Reading a nanobody interface, one trial at a time

The binder covers a mixed surface on a Regulator of ribonuclease activity B domain-containing protein from Sphingopyxis: a helical stretch, several strands carrying aromatic and acidic side chains, and an adjoining loop. The target sequence may be just one domain of that protein. All structures and outcomes here are computed predictions, untested by experiment.

Target sequence: MLSIIAAAGILSMSLNQVPIAAERLAKEEMSDAEIVSALRDAGDVPNTVRTVSVYFAGEDGPINRLKGDAISLGWRLADVSDANGTLYLWLEREQSTTPEDLARLRQDTLRMEAHYKVKYDGWETSVEAANY

Starting nanobody (VHH, 122 residues): QVQLVESGGGSAQPGGSLRLSCAVSGSIYVGYSLGWFRQAPGKQRELVARITLLNGEINYADSVKGRFTISRDNGWNTVYLQSNSLKPEDSAVYYCNVKRKPGSYPGEYDYWGQGTQVTVSS

Predicted starting complex, target first:
Amino acid sequence: MLSIIAAAGILSMSLNQVPIAAERLAKEEMSDAEIVSALRDAGDVPNTVRTVSVYFAGEDGPINRLKGDAISLGWRLADVSDANGTLYLWLEREQSTTPEDLARLRQDTLRMEAHYKVKYDGWETSVEAANY
Amino acid sequence: QVQLVESGGGSAQPGGSLRLSCAVSGSIYVGYSLGWFRQAPGKQRELVARITLLNGEINYADSVKGRFTISRDNGWNTVYLQSNSLKPEDSAVYYCNVKRKPGSYPGEYDYWGQGTQVTVSS
């Protein structure tokens, strides 16, 4: 279900056809609501574009396949680390924290989890308050 | 990426109060834990108070419980330590700390201020 999309001279890949289990999606929606509440309480402006970090864990093969495709999927590599036989992957991209952008984040990350057989381990971002 | 500047230290008499402030600049993340540590001469640095951004959970060292209060402004640009009923054993350099744990990613990142001296006369 992986497709290649060429735009502006950059090759990209899409996981739009990868199915996500409804239970997995619903569980992540609940977790995201907690993070969003903390962001808004701290003064985050939803429309502000900022760096969003996402985390994956898994076996070497699966994680290295995801790492190798990350740029084509629209992500940059922030870091990778091995701990106790598990490989951890930290990816980043620019986006807002609007409900629409977070819904896309949720779909994209859970599709990566399903396709690459890795564990999606959540996201975080900076609080982006209005310029004072 | 995070800079921490403490202020509000100084001298106090036993039973007095001081309010410490920590100015936090740079990116603030939901996964941050912010707190105060202190170190007296010849002793190890110890936790005084900590607050977690995500859920607001607060922890105090037993030695300051009921006397010290950690707080912050709404935007987490300043973290405070209201230090009441001060004792000579509270004399130490007080450090502001931010701990970042990027999700389940291994490792922790600690950021420290330069410290502010609190001296309570005996």
């Amino acid at each position: 279900m992986l497709s290649i999309i060429a735009a502006a001279g950059i090759l990209s890949m899409s996981l739009n056809q990868v199915p996500i289990a409804a239970e997995r999606l619903a569980k992540e929606e609940m977790s995201d609501a907690e993070i969003v509440s903390a962001l808004r309480d701290a003064g985050d402006v939803p429309n502000t574009v900022r760096t969003v970090s996402v985390y994956f864990a898994g076996e070497d093969g699966p994680i290295n396949r995801l790492k190798g495709d990350a740029i084509s999927l629209g992500w940059r590599l922030a870091d990778v680390s091995d701990a106790n036989g598990t490989l951890y992957l930290w990816l980043e991209r620019e986006q807002s924290t609007t409900p629409e952008d977070l819904a896309r984040l949720r779909q994209d990350t859970l599709r990566m989890e399903a396709h690459y057989k890795v564990k999606y381990d959540g996201w975080e971002t900076s609080v982006e308050a209005a310029n004072y | 990426q995070v800079q921490l500047v403490e202020s509000g230290g100084g001298s106090a008499q036993p039973g007095g109060s001081l309010r410490l402030s920590c100015a936090v600049s740079g990116s603030i993340y939901v996964g941050y834990s912010l707190g105060w540590f202190r170190q007296a001469p010849g002793k190890q640095r110890e936790l005084v108070a900590r607050i977690t951004l995500l859920n607001g959970e607060i922890n105090y060292a037993d030695s300051v419980k009921g006397r010290f209060t950690i707080s912050r402004d709404n935007g987490w640009n300043t973290v405070y330590l209201q230090s009441n009923s001060l004792k000579p054993e509270d004399s130490a350099v007080y450090y502001c700390n931010v701990k970042r744990k990027p999700g389940s990613y291994p490792g922790e990142y600690d950021y420290w201020g330069q410290g502010t001296q609190v001296t309570v006369s005996s």

Numbering is sequential along each chain and follows no antibody scheme. Every replacement is made in the binder, on the best design so far, called the incumbent, and each trial is compared with that design.

Q: Y29 in CDR1 lies against target E124, T125 and S126. What does Y29D do?

A: It ranks far lower, and the starting design remains the incumbent. The variant has no reliable predicted placement on the target. Aspartate removes a broad ring and would bring negative charge near target E124, and either could explain the loss.

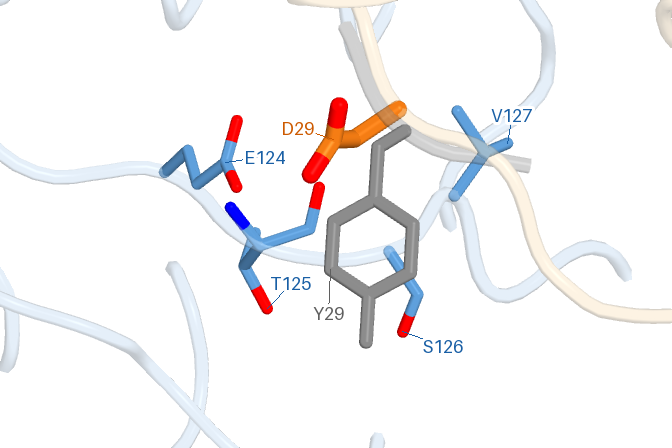
Y29D is overlaid on the incumbent's pose beside target E124 to V127, with the old side chain gray, the new one orange and target residues blue. The close-ups each come from a single predicted structure, whose polar contacts are dashed; some don't hold up in repeat predictions, and the text doesn't count them.

Q: Y105 in CDR3 touches target Y55, D79, V80, S81, Y88 and W90, with hydrogen bonds to D79 and the backbone of V80 and S81. How does Y105W fare?

A: It ranks higher and becomes the incumbent, so W105 is carried forward. Tryptophan gives up the hydrogen bonds and the contact with target Y55, keeps the other neighbors and reaches L89. Covering these strands with a larger ring appears to be worth more than the tyrosine's hydrogen bonds.

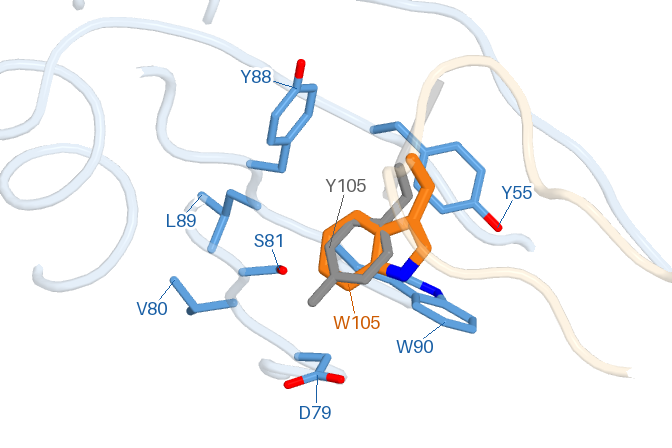
Y105W is shown among target Y55, D79, V80, S81, Y88, L89 and W90.

Q: R100 in CDR3 rests on target W90 and forms a salt bridge with target E124. What follows from R100K?

A: Predicted binding is much weaker, and R100 stays. Lysine keeps the salt bridge but no longer meets W90, so positive charge alone is not enough. Arginine ends in a flat group that spreads its hydrogen bonds, and that shape may fit here better than lysine's compact tip.

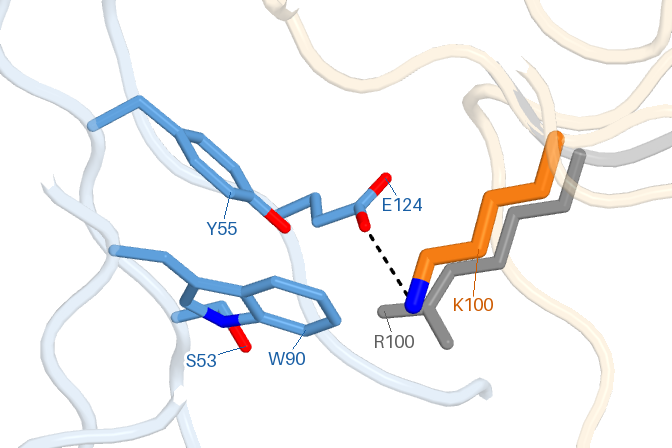
R100K is shown with target Y55, W90 and E124.

Q: I28 in CDR1 makes a backbone-to-backbone hydrogen bond with target V127, while W105 spreads over target D79 to S81 and Y88 to W90. What is the effect of I28T/W105N?

A: The predicted effect is strongly negative, and neither replacement is kept. The binder's position becomes uncertain. Both swaps trade a large hydrophobic side chain for a smaller polar one, which plausibly costs packing, but their shares cannot be separated.

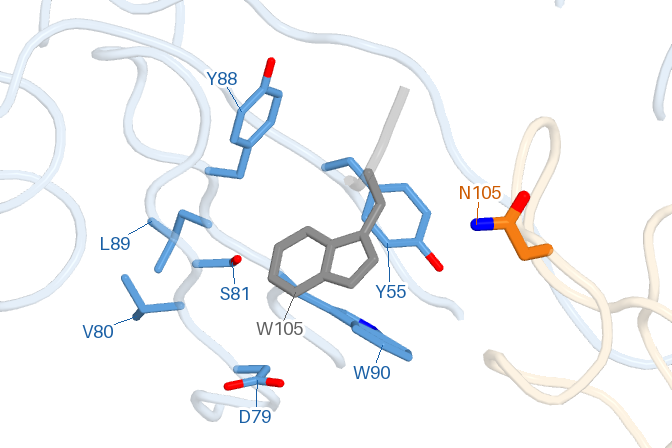
W105N is overlaid on the incumbent's pose near target D79 to S81 and Y88 to W90.

Q: G31 in CDR1 only grazes target E124, and P106 in CDR3 sits against target S81, A83 and Y88. Where does G31N/P106Q rank?

A: It ranks far worse and is dropped, with no dependable binding geometry to inspect. Glycine permits unusual backbone angles and proline restricts them, so either replacement might reshape its loop.

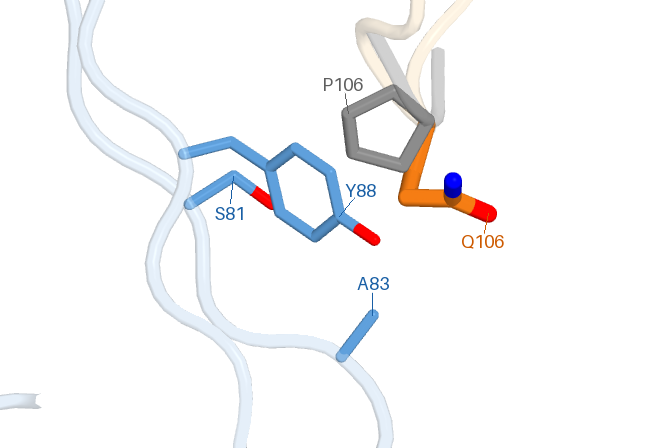
P106Q is shown with target S81, A83 and Y88.

Q: Binder G31 has only that faint contact with target E124. What happens with G31D alone?

A: Predicted binding is weaker, so the incumbent holds. D31 puts a negative charge close to that of E124, and repulsion is the likely cost. Elsewhere, binder W105 gains contact with target Y55, while binder S104 loses a backbone hydrogen bond with target D121.

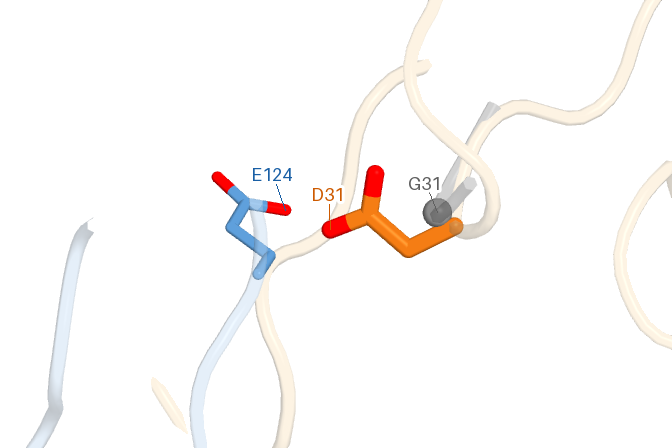
G31D is shown beside target E124.

Q: Binder Y29 lines target E124 to S126, and P102 in CDR3 leans on target Y55. How does Y29R/P102S compare?

A: The pair ranks far lower and is discarded. R29 touches the same residues as the tyrosine, and S102 stays against Y55 while adding hydrogen bonds to it and to E124. Binder V30 gains a backbone hydrogen bond with target T125 but leaves target A38, and binder W105 picks up Y55. These contacts do not explain so large a drop. The missing aromatic ring or the lost stiffness of proline could be responsible.

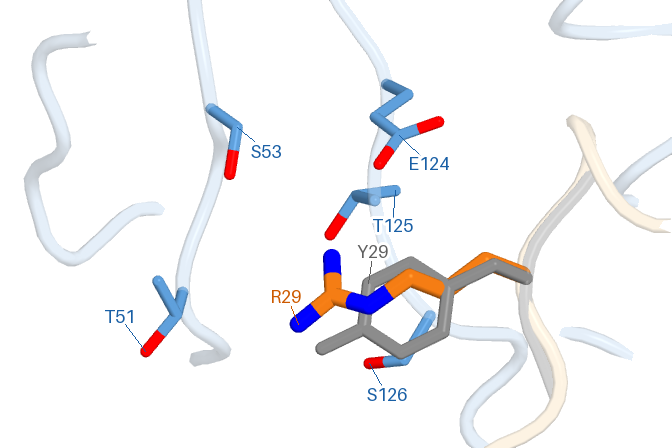
Y29R is shown with target E124, T125 and S126.

Q: L54 in CDR2 contacts I35 on the target helix, and Y109 in CDR3 contacts target W90. What comes of L54V/Y109R?

A: Predicted binding is far weaker, and the incumbent is unchanged. No trustworthy arrangement of the complex emerges. Valine has less reach and arginine replaces an aromatic ring with a charge, but this trial cannot say which matters more.

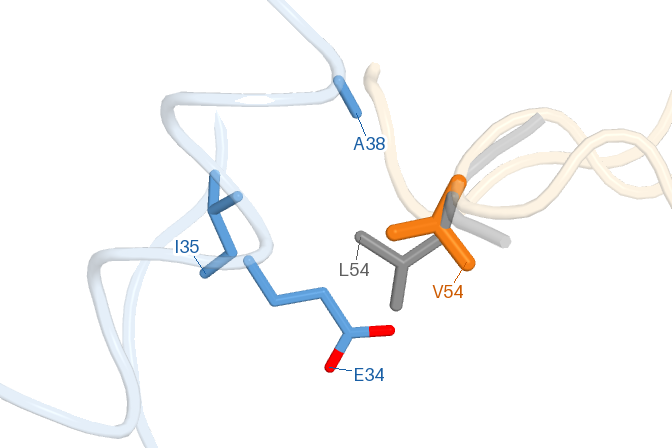
L54V is shown near target E34, I35 and A38.

Q: Binder I28 is joined to target V127 by a backbone hydrogen bond. What does I28R do?

A: It ranks much worse and is set aside, with its placement on the target left in doubt. Arginine could in principle make the same backbone bond, so the side chain seems to matter too. Isoleucine is hydrophobic and favors an extended backbone, which may help align CDR1 with the target.

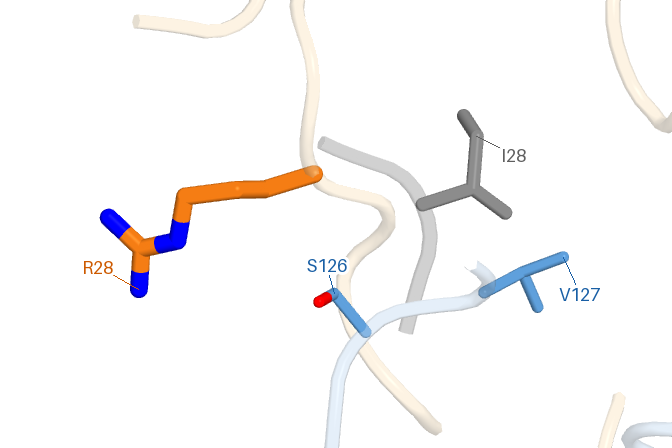
I28R is overlaid on the incumbent's pose beside target S126 and V127.

Q: L53 in CDR2 just brushes target A38. How does L53I fare?

A: It ranks about the same, and L53 is retained. Isoleucine touches A38 just as lightly, as might be expected of a similar side chain at the edge of the interface. Binder Y109 loses contact with target W90 at no evident cost.

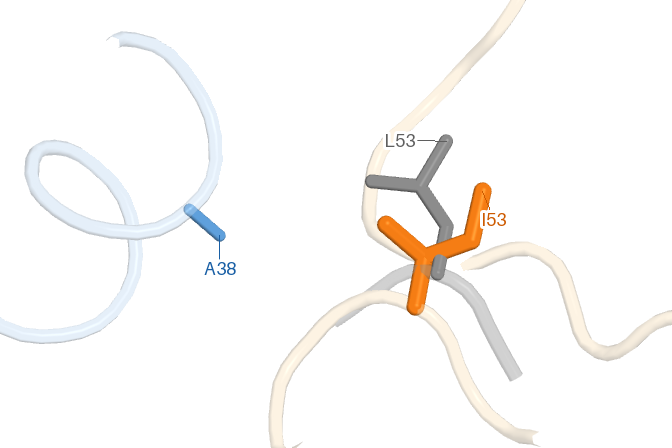
L53I is shown beside target A38.

Q: Binder Y29 runs along target E124 to S126, and binder P106 meets target S81, A83 and Y88. What is the effect of Y29F/P106A?

A: The predicted effect is negative, and both original residues stay. F29 preserves the tyrosine's contacts, whereas A106 is left only skimming Y88. Binder W105 slips away from target D79, V80 and S81 and touches target A57, and binder R100 gains a hydrogen bond to target Y55. Proline may help hold W105 in place, although a cost from losing the Y29 hydroxyl cannot be excluded.

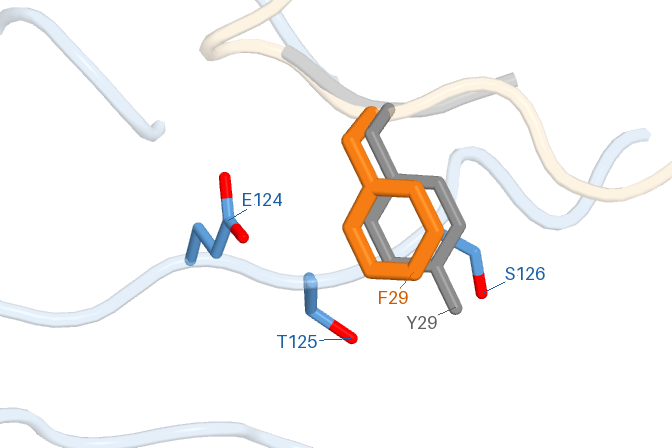
Y29F is shown with target E124, T125 and S126.

Q: Binder Y109 lies against target W90. Where does Y109F rank?

A: It is roughly level with the incumbent, which stays. Phenylalanine keeps the W90 contact, suggesting that the hydroxyl adds little. Binder P102 gains contact with target E124, and binder R100 loses its own with W90. That loss is tolerated here, so it probably does not fully explain the R100K result.

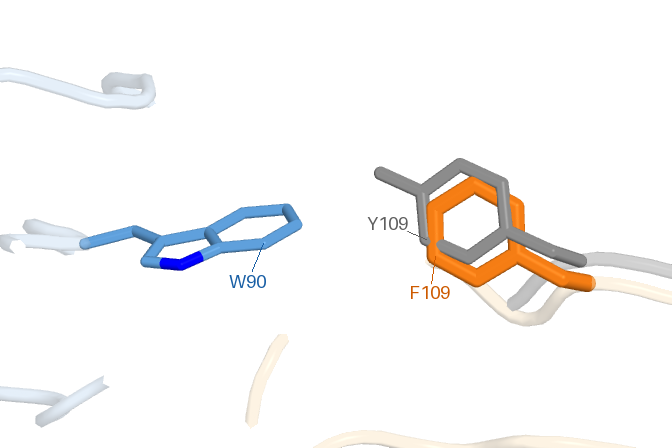
Y109F is shown beside target W90.

Q: Binder L54 nestles against target I35. What happens with L54V by itself?

A: Predicted binding is much weaker, and L54 remains. Valine loses I35 and makes only glancing contact with target E34 and A38, while binder Y109 parts from target W90. Leucine's extra length seems necessary to reach the helix. This replacement could be enough to account for the drop with L54V/Y109R, leaving the effect of Y109R unknown.

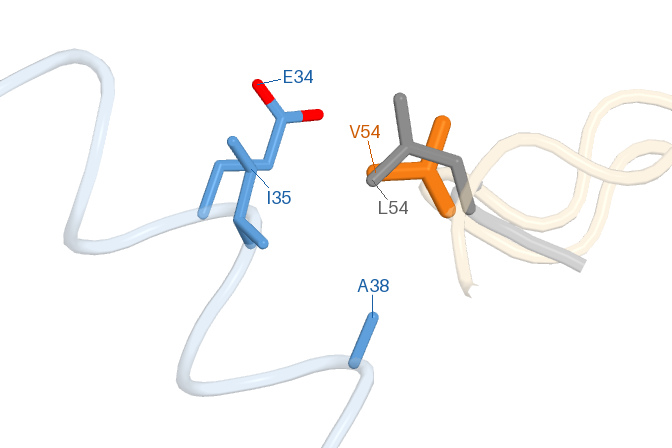
L54V is shown with target E34, I35 and A38.

Q: The backbone of binder I28 pairs with that of target V127. What follows from I28G?

A: The variant ranks far lower and is not kept. The prediction settles on no convincing way for it to dock. Glycine removes the side chain and frees the backbone, which fits the inference from I28R that isoleucine helps position this segment.

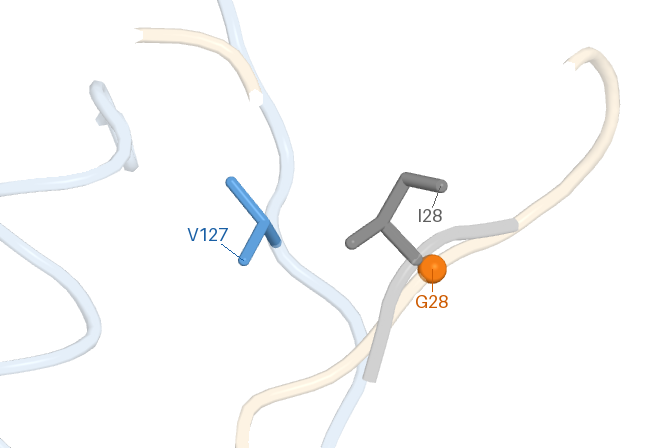
I28G is overlaid on the incumbent's pose beside target V127.

Q: Binder R100 touches target W90 and pairs with the charge of target E124, while binder P102 rests on target Y55. How does R100K/P102A compare?

A: It ranks worse, leaving the incumbent in place. K100 again keeps the salt bridge without touching W90. A102 still contacts Y55, and binder W105 now does too. The drop is smaller than with R100K alone, so alanine may offset some of it in this setting, though P102A is not tried by itself.

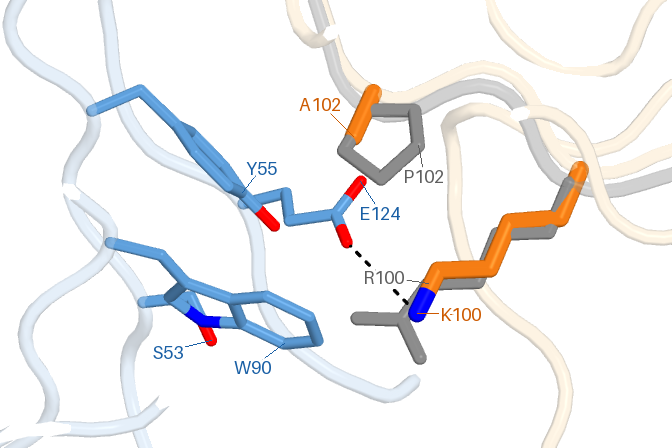
R100K/P102A is shown with target Y55, W90 and E124.

Q: Binder G31 is scarcely in contact with target E124, and binder R100 has its salt bridge to E124 and its contact with target W90. What does G31R/R100H do?

A: Predicted binding is stronger, and the pair enters the incumbent. R31 now lies against E124, and H100 both touches it and hydrogen-bonds to it, with no salt bridge or W90 contact. Binder S104 trades its backbone hydrogen bond with target D121 for side-by-side contact, binder P106 leaves target S81, and binder Y109 leaves W90. Histidine may offer the flat shape that lysine lacks while R31 keeps positive charge near E124, but neither replacement can be credited alone.

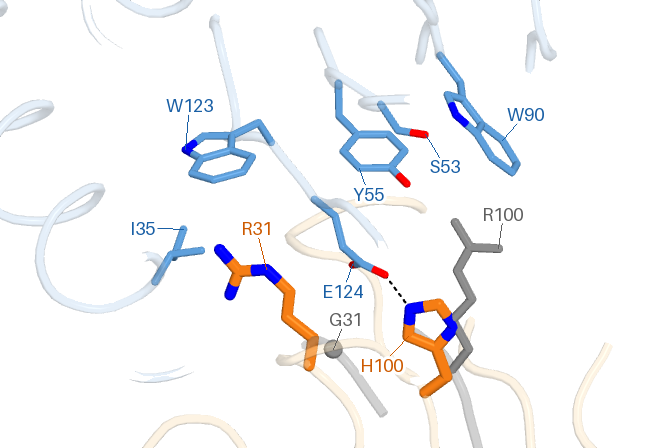
G31R/R100H is shown with target Y55, W90, W123 and E124.

The best design overall carries G31R/R100H/Y105W. It ranks far higher than the starting nanobody, and its interface is predicted with confidence.

Final sequence: QVQLVESGGGSAQPGGSLRLSCAVSGSIYVRYSLGWFRQAPGKQRELVARITLLNGEINYADSVKGRFTISRDNGWNTVYLQSNSLKPEDSAVYYCNVKHKPGSWPGEYDYWGQGTQVTVSS

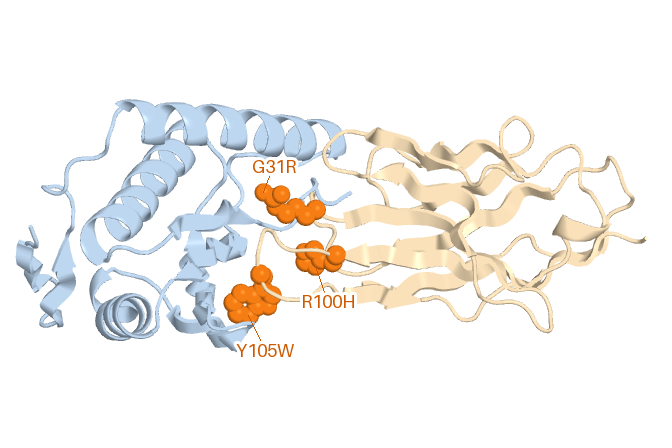
The final complex is shown with the target pale blue, the binder pale orange and side chains that differ from the start as orange spheres.

On the target's strands, the predictions favor a large aromatic at binder position 105, with tryptophan covering target Y55, D79 to S81 and Y88 to W90. The flanking prolines at 102 and 106 are best kept, although they are only changed in combination. Around target E124, the favored arrangement is arginine at binder 31 together with histidine at 100. Lysine at 100 and acidic residues at 29 or 31 are to be avoided.

Along target E124 to V127, the predictions favor isoleucine at binder 28 and tyrosine at 29, and disfavor glycine or arginine at 28. The helix calls for leucine at binder 54 to reach target I35, where valine falls short. Binder V30 against target A38 and L39, and framework W76 against target A42, complete that patch but are never varied. Binder positions 53 and 109 tolerate the conservative replacements tried, with no predicted gain.